Editing a nanobody against a W2 domain-containing protein

The binder covers a mostly helical surface of a W2 domain-containing protein from Bilateria. This surface mixes aromatic and aliphatic side chains with charged ones and adjoins an acidic tail. The binder is a 121-residue nanobody with three binding loops, CDR1 to CDR3.

Target sequence: MTVLLKYITQESSSGFGSDEKALAEKETSLLKRYQPVLHAFLRDKSSLQLVAVYSLQMHFHALGFPRGHLLRWFVMLYDMEIVDEEAFLNWKEDVTDAYPGKGQALFQVNQWLTWLQEAESEEEDGDD

Starting nanobody: QVQLVESGGGLVQAGGSLRLSCTASGYTFTFIAVAWYRQAPGKERELVAAIYSRGRTNYADSVKGRFTISRDNTKNTVSLQMDSLKPEDTAVYYCNAFVFDRVLGELRDFWGQGTQVTVSS

The two are predicted to dock like this:
Amino acid sequence: MTVLLKYITQESSSGFGSDEKALAEKETSLLKRYQPVLHAFLRDKSSLQLVAVYSLQMHFHALGFPRGHLLRWFVMLYDMEIVDEEAFLNWKEDVTDAYPGKGQALFQVNQWLTWLQEAESEEEDGDD
Amino acid sequence: QVQLVESGGGLVQAGGSLRLSCTASGYTFTFIAVAWYRQAPGKERELVAAIYSRGRTNYADSVKGRFTISRDNTKNTVSLQMDSLKPEDTAVYYCNAFVFDRVLGELRDFWGQGTQVTVSS
């Protein structure tokens, strides 16, 4: 699982310098291509989803947290139902994190996570 | 440059229906939350309906059961189906979108220019 996500992030980043539109389109295309496999491994498995979030943190730490890139992946993974709110919030609140870059990651994504926590966490019971 | 384009307003008789659409033109966006507001002359703008990421919806009490908000992410379009319209639904309807601009990597908030809905008795 972590290997697949690492492959997708590395493949999407290769060869693209400053063209953010082409990069974003490549990222979307690769995630859509692998979405069924990612769903098979990660859907409804919040501990594995948490591992995926940390894999992204480490990946973008190695790249120096380019502006908006980690956030783009968080938004895409949530929108595509690959990573759920619980996993992102567990990641945010994990104070024992031993992996590098948590502070820079939080700085980039905190506005979106705050929205997610406040707007989505009020979800009611199932449909009535 | 990003623009929200509303369409579908107009004049309708009481008991009739209209379907409003709000489309983001421009670059690749992910809708995070989209809402319809309305403002009648001399009144404050009020929330009518909202749709959030993954499809949760919220409605003003005055429109529950009559209005339905829906989203098509593949077309960056949010629609408001308005059934059983009443004269008190007469207002300018505004689309508001909270989006993620995937190219710029930024959260952004946009308002449409509004579309008139007039319900005659």

All structures and outcomes here are computed, so experiments might tell a different story. Numbering runs sequentially along each chain and follows no antibody scheme. Each candidate edits the running best, initially the starting nanobody, and is compared with it.

Candidate 1. What does R54N in CDR2 do? Prediction: It is expected to reduce affinity sharply. The binder's R54 hydrogen-bonds to the backbone of target Y78 and V83, packs against Y78, E81 and D84, and forms a salt bridge with D84. With asparagine, the nanobody cannot be placed reliably. The shorter, neutral side chain probably cannot span this network, and arginine stays.

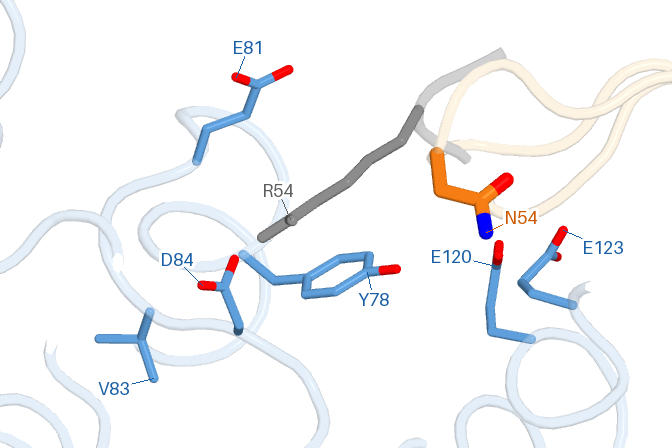
R54N laid onto the earlier pose near target Y78, V83 and D84, with the old side chain gray, the new one orange and target residues blue. Here and below, any dashes link polar atoms that lie close in one sampled model; a bond that most other predictions lack is treated as absent in the text.

Candidate 2. How does S53A/F100T, in CDR2 and CDR3, fare? Prediction: It ranks far lower and is dropped. The binder's S53 only grazes target Y78, D79 and W115, while F100 rests on target L71, R72 and V75. The edited binder's position is uncertain. Replacing a large nonpolar ring with small, polar threonine is a plausible cause, though the two edits are not separated.

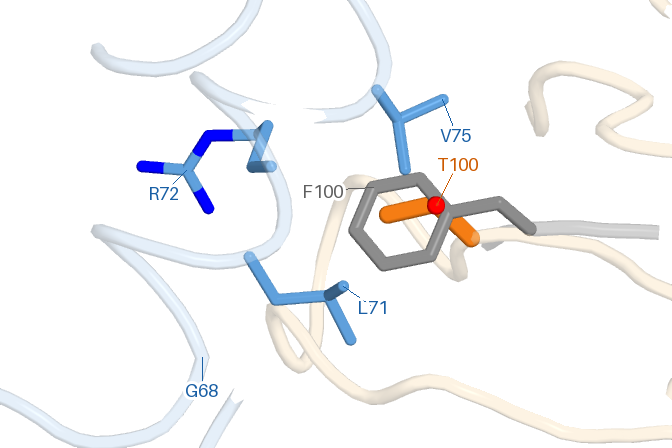
F100T beside target L71, R72 and V75.

Candidate 3. What comes of T30I/F98Y, in CDR1 and CDR3? Prediction: The pair comes out ahead and is carried forward. Binder position 30 still packs against target V75, and position 98 against target W115, while the binder's L107 gains contact with target L71. Isoleucine may suit the nonpolar valine better than threonine does, and tyrosine keeps an aromatic ring beside the tryptophan. Neither edit can be credited alone.

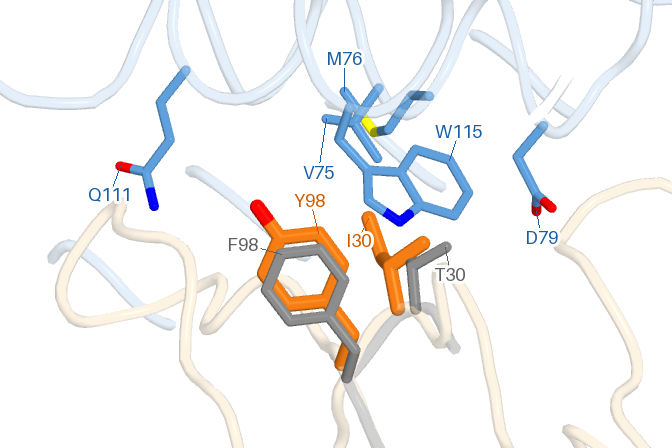
T30I/F98Y with target V75, M76, D79, Q111 and W115.

Candidate 4. Does N58T in CDR2 change anything? Prediction: The ranking is about the same, so the running best stays. The binder's N58 brushes target E124, and threonine has no lasting contact. Elsewhere, binder I32 picks up target W112. Position 58 seems too peripheral for this polar swap to matter.

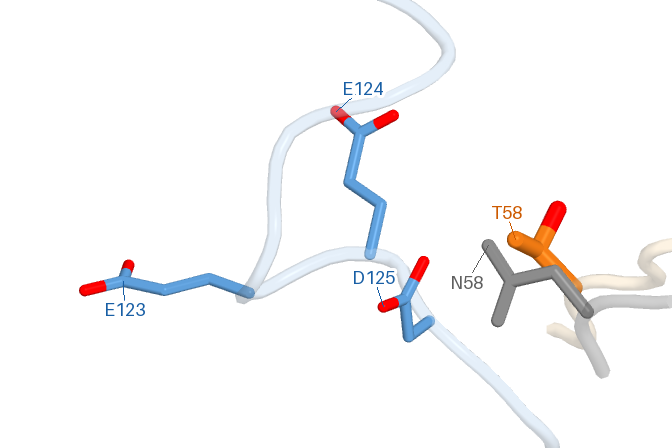
N58T near target E123, E124 and D125.

Candidate 5. What happens with I32E in CDR1? Prediction: It falls far behind and is set aside. The binder's I32 lies against target W115, whereas the glutamate version has no dependable binding pose. Burying a negative charge against a largely nonpolar ring is probably costly.

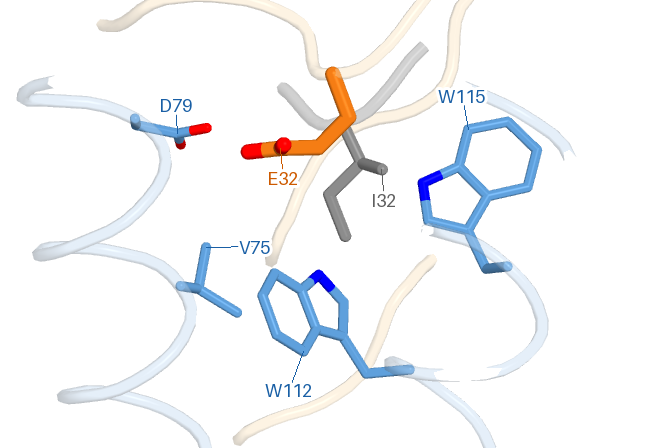
I32E among target V75, D79, W112 and W115.

Candidate 6. Where does R54N/L104W, in CDR2 and CDR3, rank? Prediction: Much lower, and neither edit is kept. Beforehand, the binder's R54 holds target Y78, E81, V83 and D84, and L104 just skims target R67. Afterwards, no clear pose emerges. R54N alone was already a large setback, so this says little about tryptophan at 104.

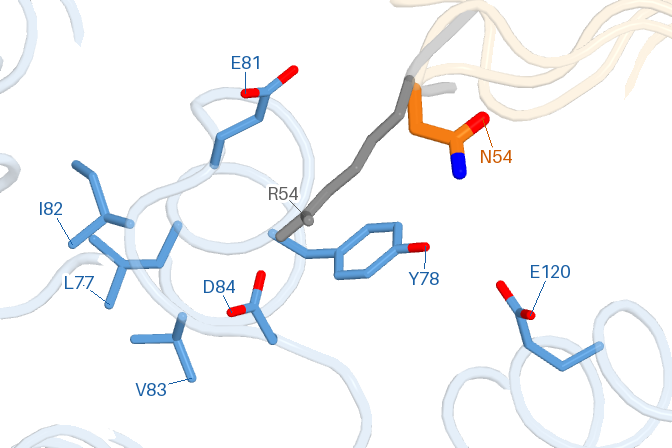
R54N laid onto the earlier pose near target Y78, E81, V83 and D84.

Candidate 7. How does R54H in CDR2 compare? Prediction: A large drop in affinity is expected, and the edit is discarded. Histidine keeps the hydrogen bond to the backbone of target Y78 and the packing against Y78 and E81. It loses the V83 backbone bond and the D84 salt bridge, although binder Y27 gains contact with target K21. Arginine's reach and positive charge appear to be what is missing.

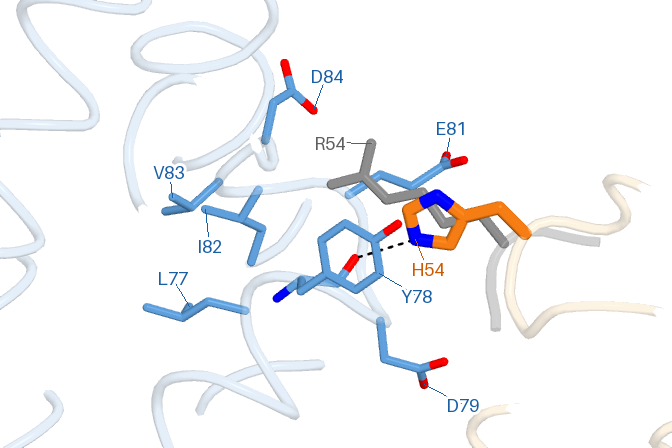
R54H beside target Y78, E81, V83 and D84.

Candidate 8. What is the effect of Y98F/F100L in CDR3? Prediction: It ranks level with the running best, which is retained. The binder's F98 still meets target W115, and L100 covers target L71, R72 and V75 as phenylalanine did. Binder R56 gains a salt bridge to target E120, and binder R102 touches target T28. In this pairing at least, neither the hydroxyl at 98 nor the ring at 100 seems essential.

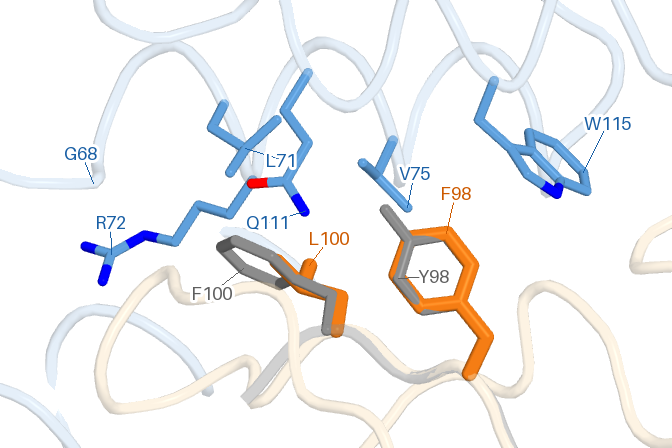
Y98F/F100L with target L71, R72, V75 and W115.

Candidate 9. What follows from Y59F in CDR2? Prediction: Affinity is expected to stay much the same, and tyrosine remains. The binder's Y59 makes glancing contact with target E124, which phenylalanine does not sustain. Binder Y52 gains a hydrogen bond to target E122 and binder S53 packs against target Y78, without a net benefit. The hydroxyl at 59 probably contributes little.

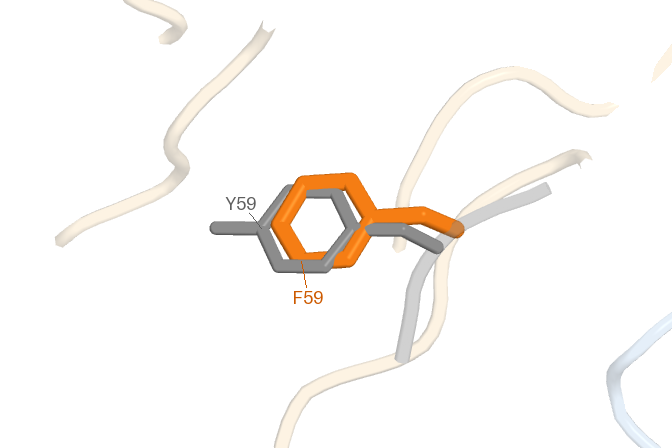
Y59F, with no target residue close enough to be drawn.

Candidate 10. How does F100V in CDR3 perform? Prediction: It comes out well behind, so phenylalanine stays. Valine still contacts target R72 and V75 but no longer reaches L71. A new backbone hydrogen bond from binder V103 to target R72 does not compensate. Since leucine kept all three contacts, valine is probably too short for this patch.

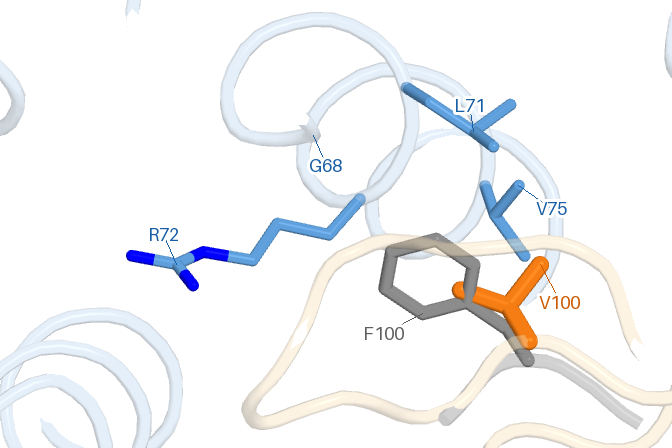
F100V facing target L71, R72 and V75.

Candidate 11. What does I32L in CDR1 do? Prediction: It is expected to enhance affinity, and it joins the running best. Both side chains pack against target W115, while the neighboring binder A33 loses its contact with that residue. The contacts do not explain the gain, although leucine's different branching may fit the ring better.

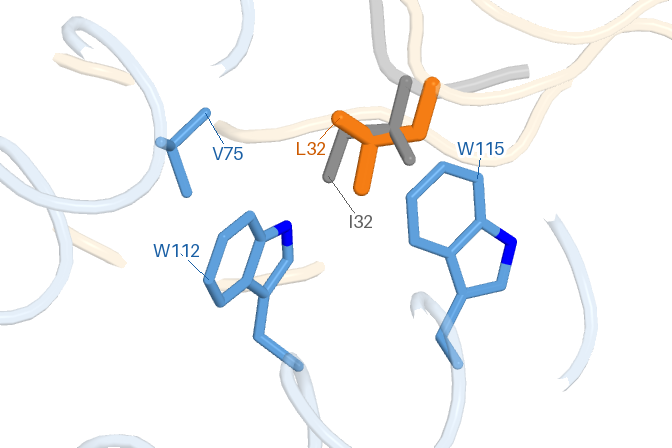
I32L beside target V75, W112 and W115.

Candidate 12. Where does Y98L in CDR3 land? Prediction: It roughly ties with the running best and is not adopted. Leucine packs against target W115 just as tyrosine does. This suggests that nonpolar contact is enough at binder position 98, with no need for a ring.

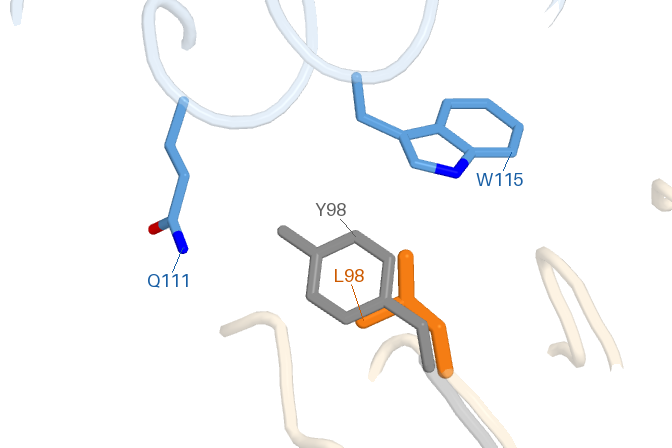
Y98L near target Q111 and W115.

Candidate 13. What results from S53Y/R54K in CDR2? Prediction: The pair ranks much lower and is left behind. Where serine hardly touched the target, the binder's Y53 packs against Y78 and D79 and hydrogen-bonds to D79. K54, however, keeps only the packing against target Y78, losing E81, both backbone bonds and the D84 salt bridge. Lysine has the charge but lacks arginine's broad hydrogen-bonding head. That may explain the loss, though the bulky tyrosine could also contribute.

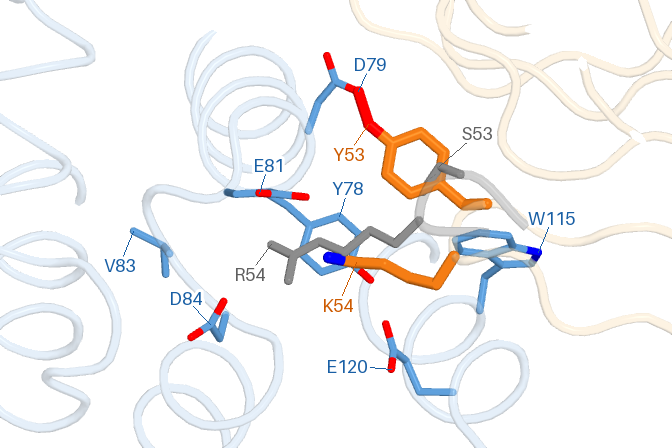
S53Y/R54K with target Y78, D79, E81, V83 and D84.

Candidate 14. How does T28G in the binder's CDR1 fare? Prediction: It ranks higher and becomes the running best. Neither threonine nor glycine makes steady contact with the target, so the contacts offer no explanation. Glycine allows more backbone conformations and might help the loop settle.

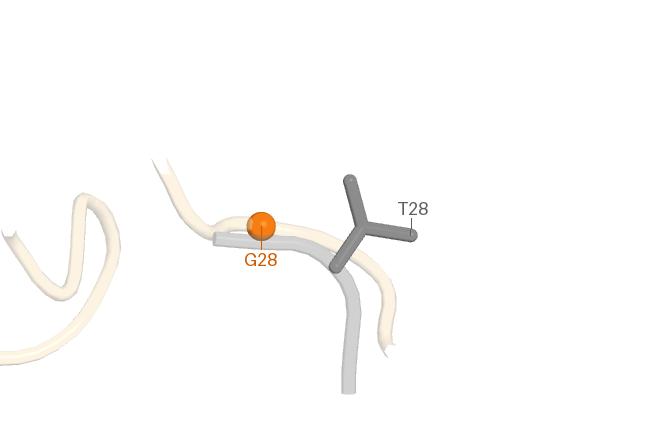
The binder's T28G, with no target residue near enough to be drawn.

Candidate 15. What happens with F100R in CDR3? Prediction: It is expected to reduce affinity greatly and is not kept. The binder's F100 sits on target L71, R72 and V75, but with arginine there is no trustworthy pose. A positive charge is probably unwelcome on a nonpolar patch beside the target's own arginine.

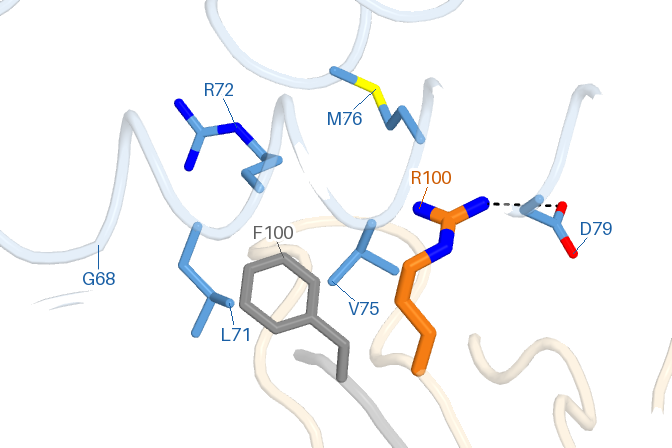
F100R near target L71, R72, V75 and M76.

Candidate 16. What is the effect of R56Y in CDR2? Prediction: The ranking hardly moves, and arginine stays. The binder's R56 hydrogen-bonds to the backbone of target S121, whereas tyrosine packs against target E120. Despite the many acidic residues nearby, a positive charge appears optional here, perhaps because the tail is flexible and exposed to water.

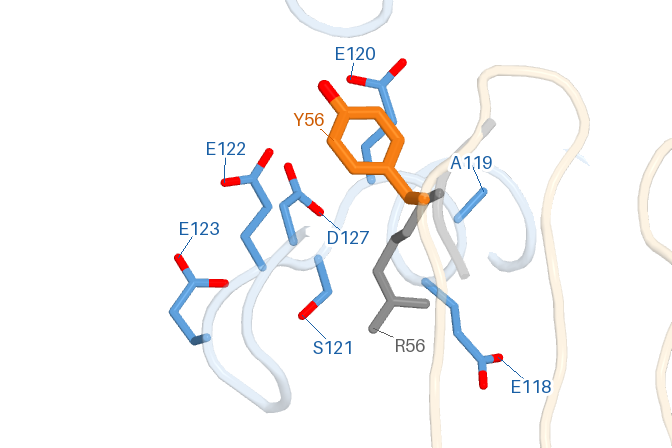
R56Y alongside target E120, S121, E122 and E123.

Candidate 17. How does Y98L compare now that the binder carries G28? Prediction: It again comes out about even, and tyrosine is retained. Leucine preserves the packing against target W115. Binder R56 gains a hydrogen bond to target S121, plus packing and a salt bridge with E124. These added tail contacts bring no clear predicted benefit.

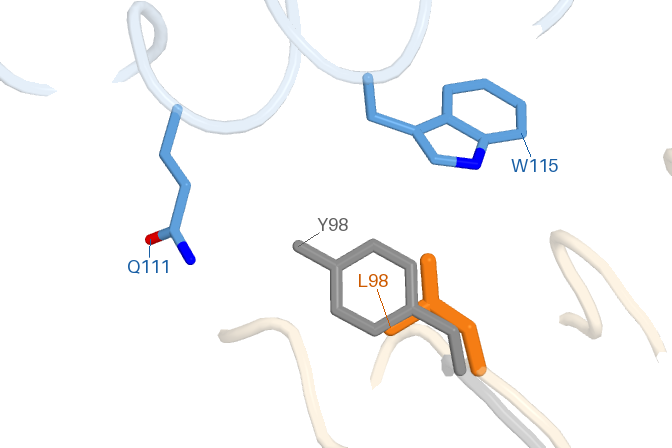
Y98L beside target Q111 and W115.

Candidate 18. What comes of F100W in CDR3? Prediction: It ranks far below the running best and is dropped. The binder's F100 fits against target L71, R72 and V75, while the tryptophan version cannot be positioned with confidence. The larger double ring is probably too bulky for a site that accepts phenylalanine or leucine.

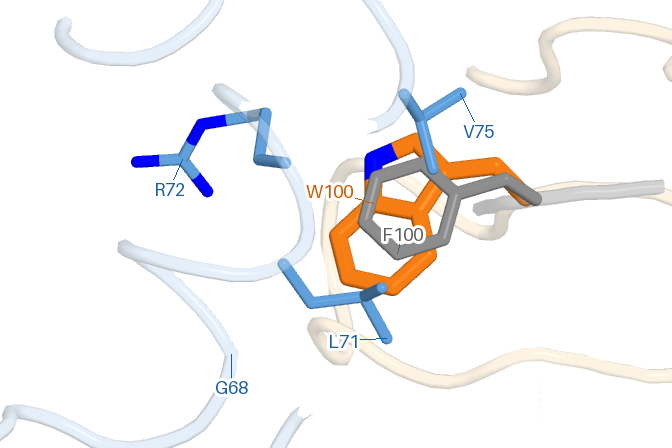
F100W against target G68, L71, R72 and V75.

The best design overall is candidate 14, which carries T28G/T30I/I32L/F98Y. It ranks far higher than the starting nanobody, and its interface is predicted with confidence.

Final nanobody: QVQLVESGGGLVQAGGSLRLSCTASGYGFIFLAVAWYRQAPGKERELVAAIYSRGRTNYADSVKGRFTISRDNTKNTVSLQMDSLKPEDTAVYYCNAYVFDRVLGELRDFWGQGTQVTVSS

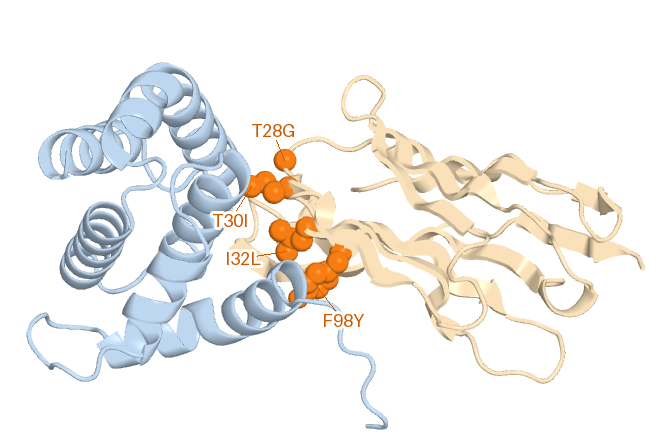
The whole final complex, with the target pale blue, the binder pale orange and the side chains that differ from the start as orange spheres.

What does this target want from a binder? The predictions favor arginine at binder position 54, where it bonds to the backbone of target Y78 and V83 and pairs with D84. They also favor a nonpolar side chain of the right size at 100, covering target L71, R72 and V75: phenylalanine, or leucine as tested alongside Y98F. Against target W115, leucine is the preferred residue tried at 32, while tyrosine, phenylalanine or leucine can serve at 98. Glycine is favored at binder position 28, away from the contacts.

In the final model, binder I30, introduced together with Y98, covers target V75, M76 and D79. Binder Y52, R102, V103 and L107 add contacts, but were never edited. Binder positions 56, 58 and 59, near the acidic tail, tolerate the swaps tried without a predicted gain. The predictions argue against replacing R54, placing a negative charge at 32, or putting a short, charged or oversized side chain at 100.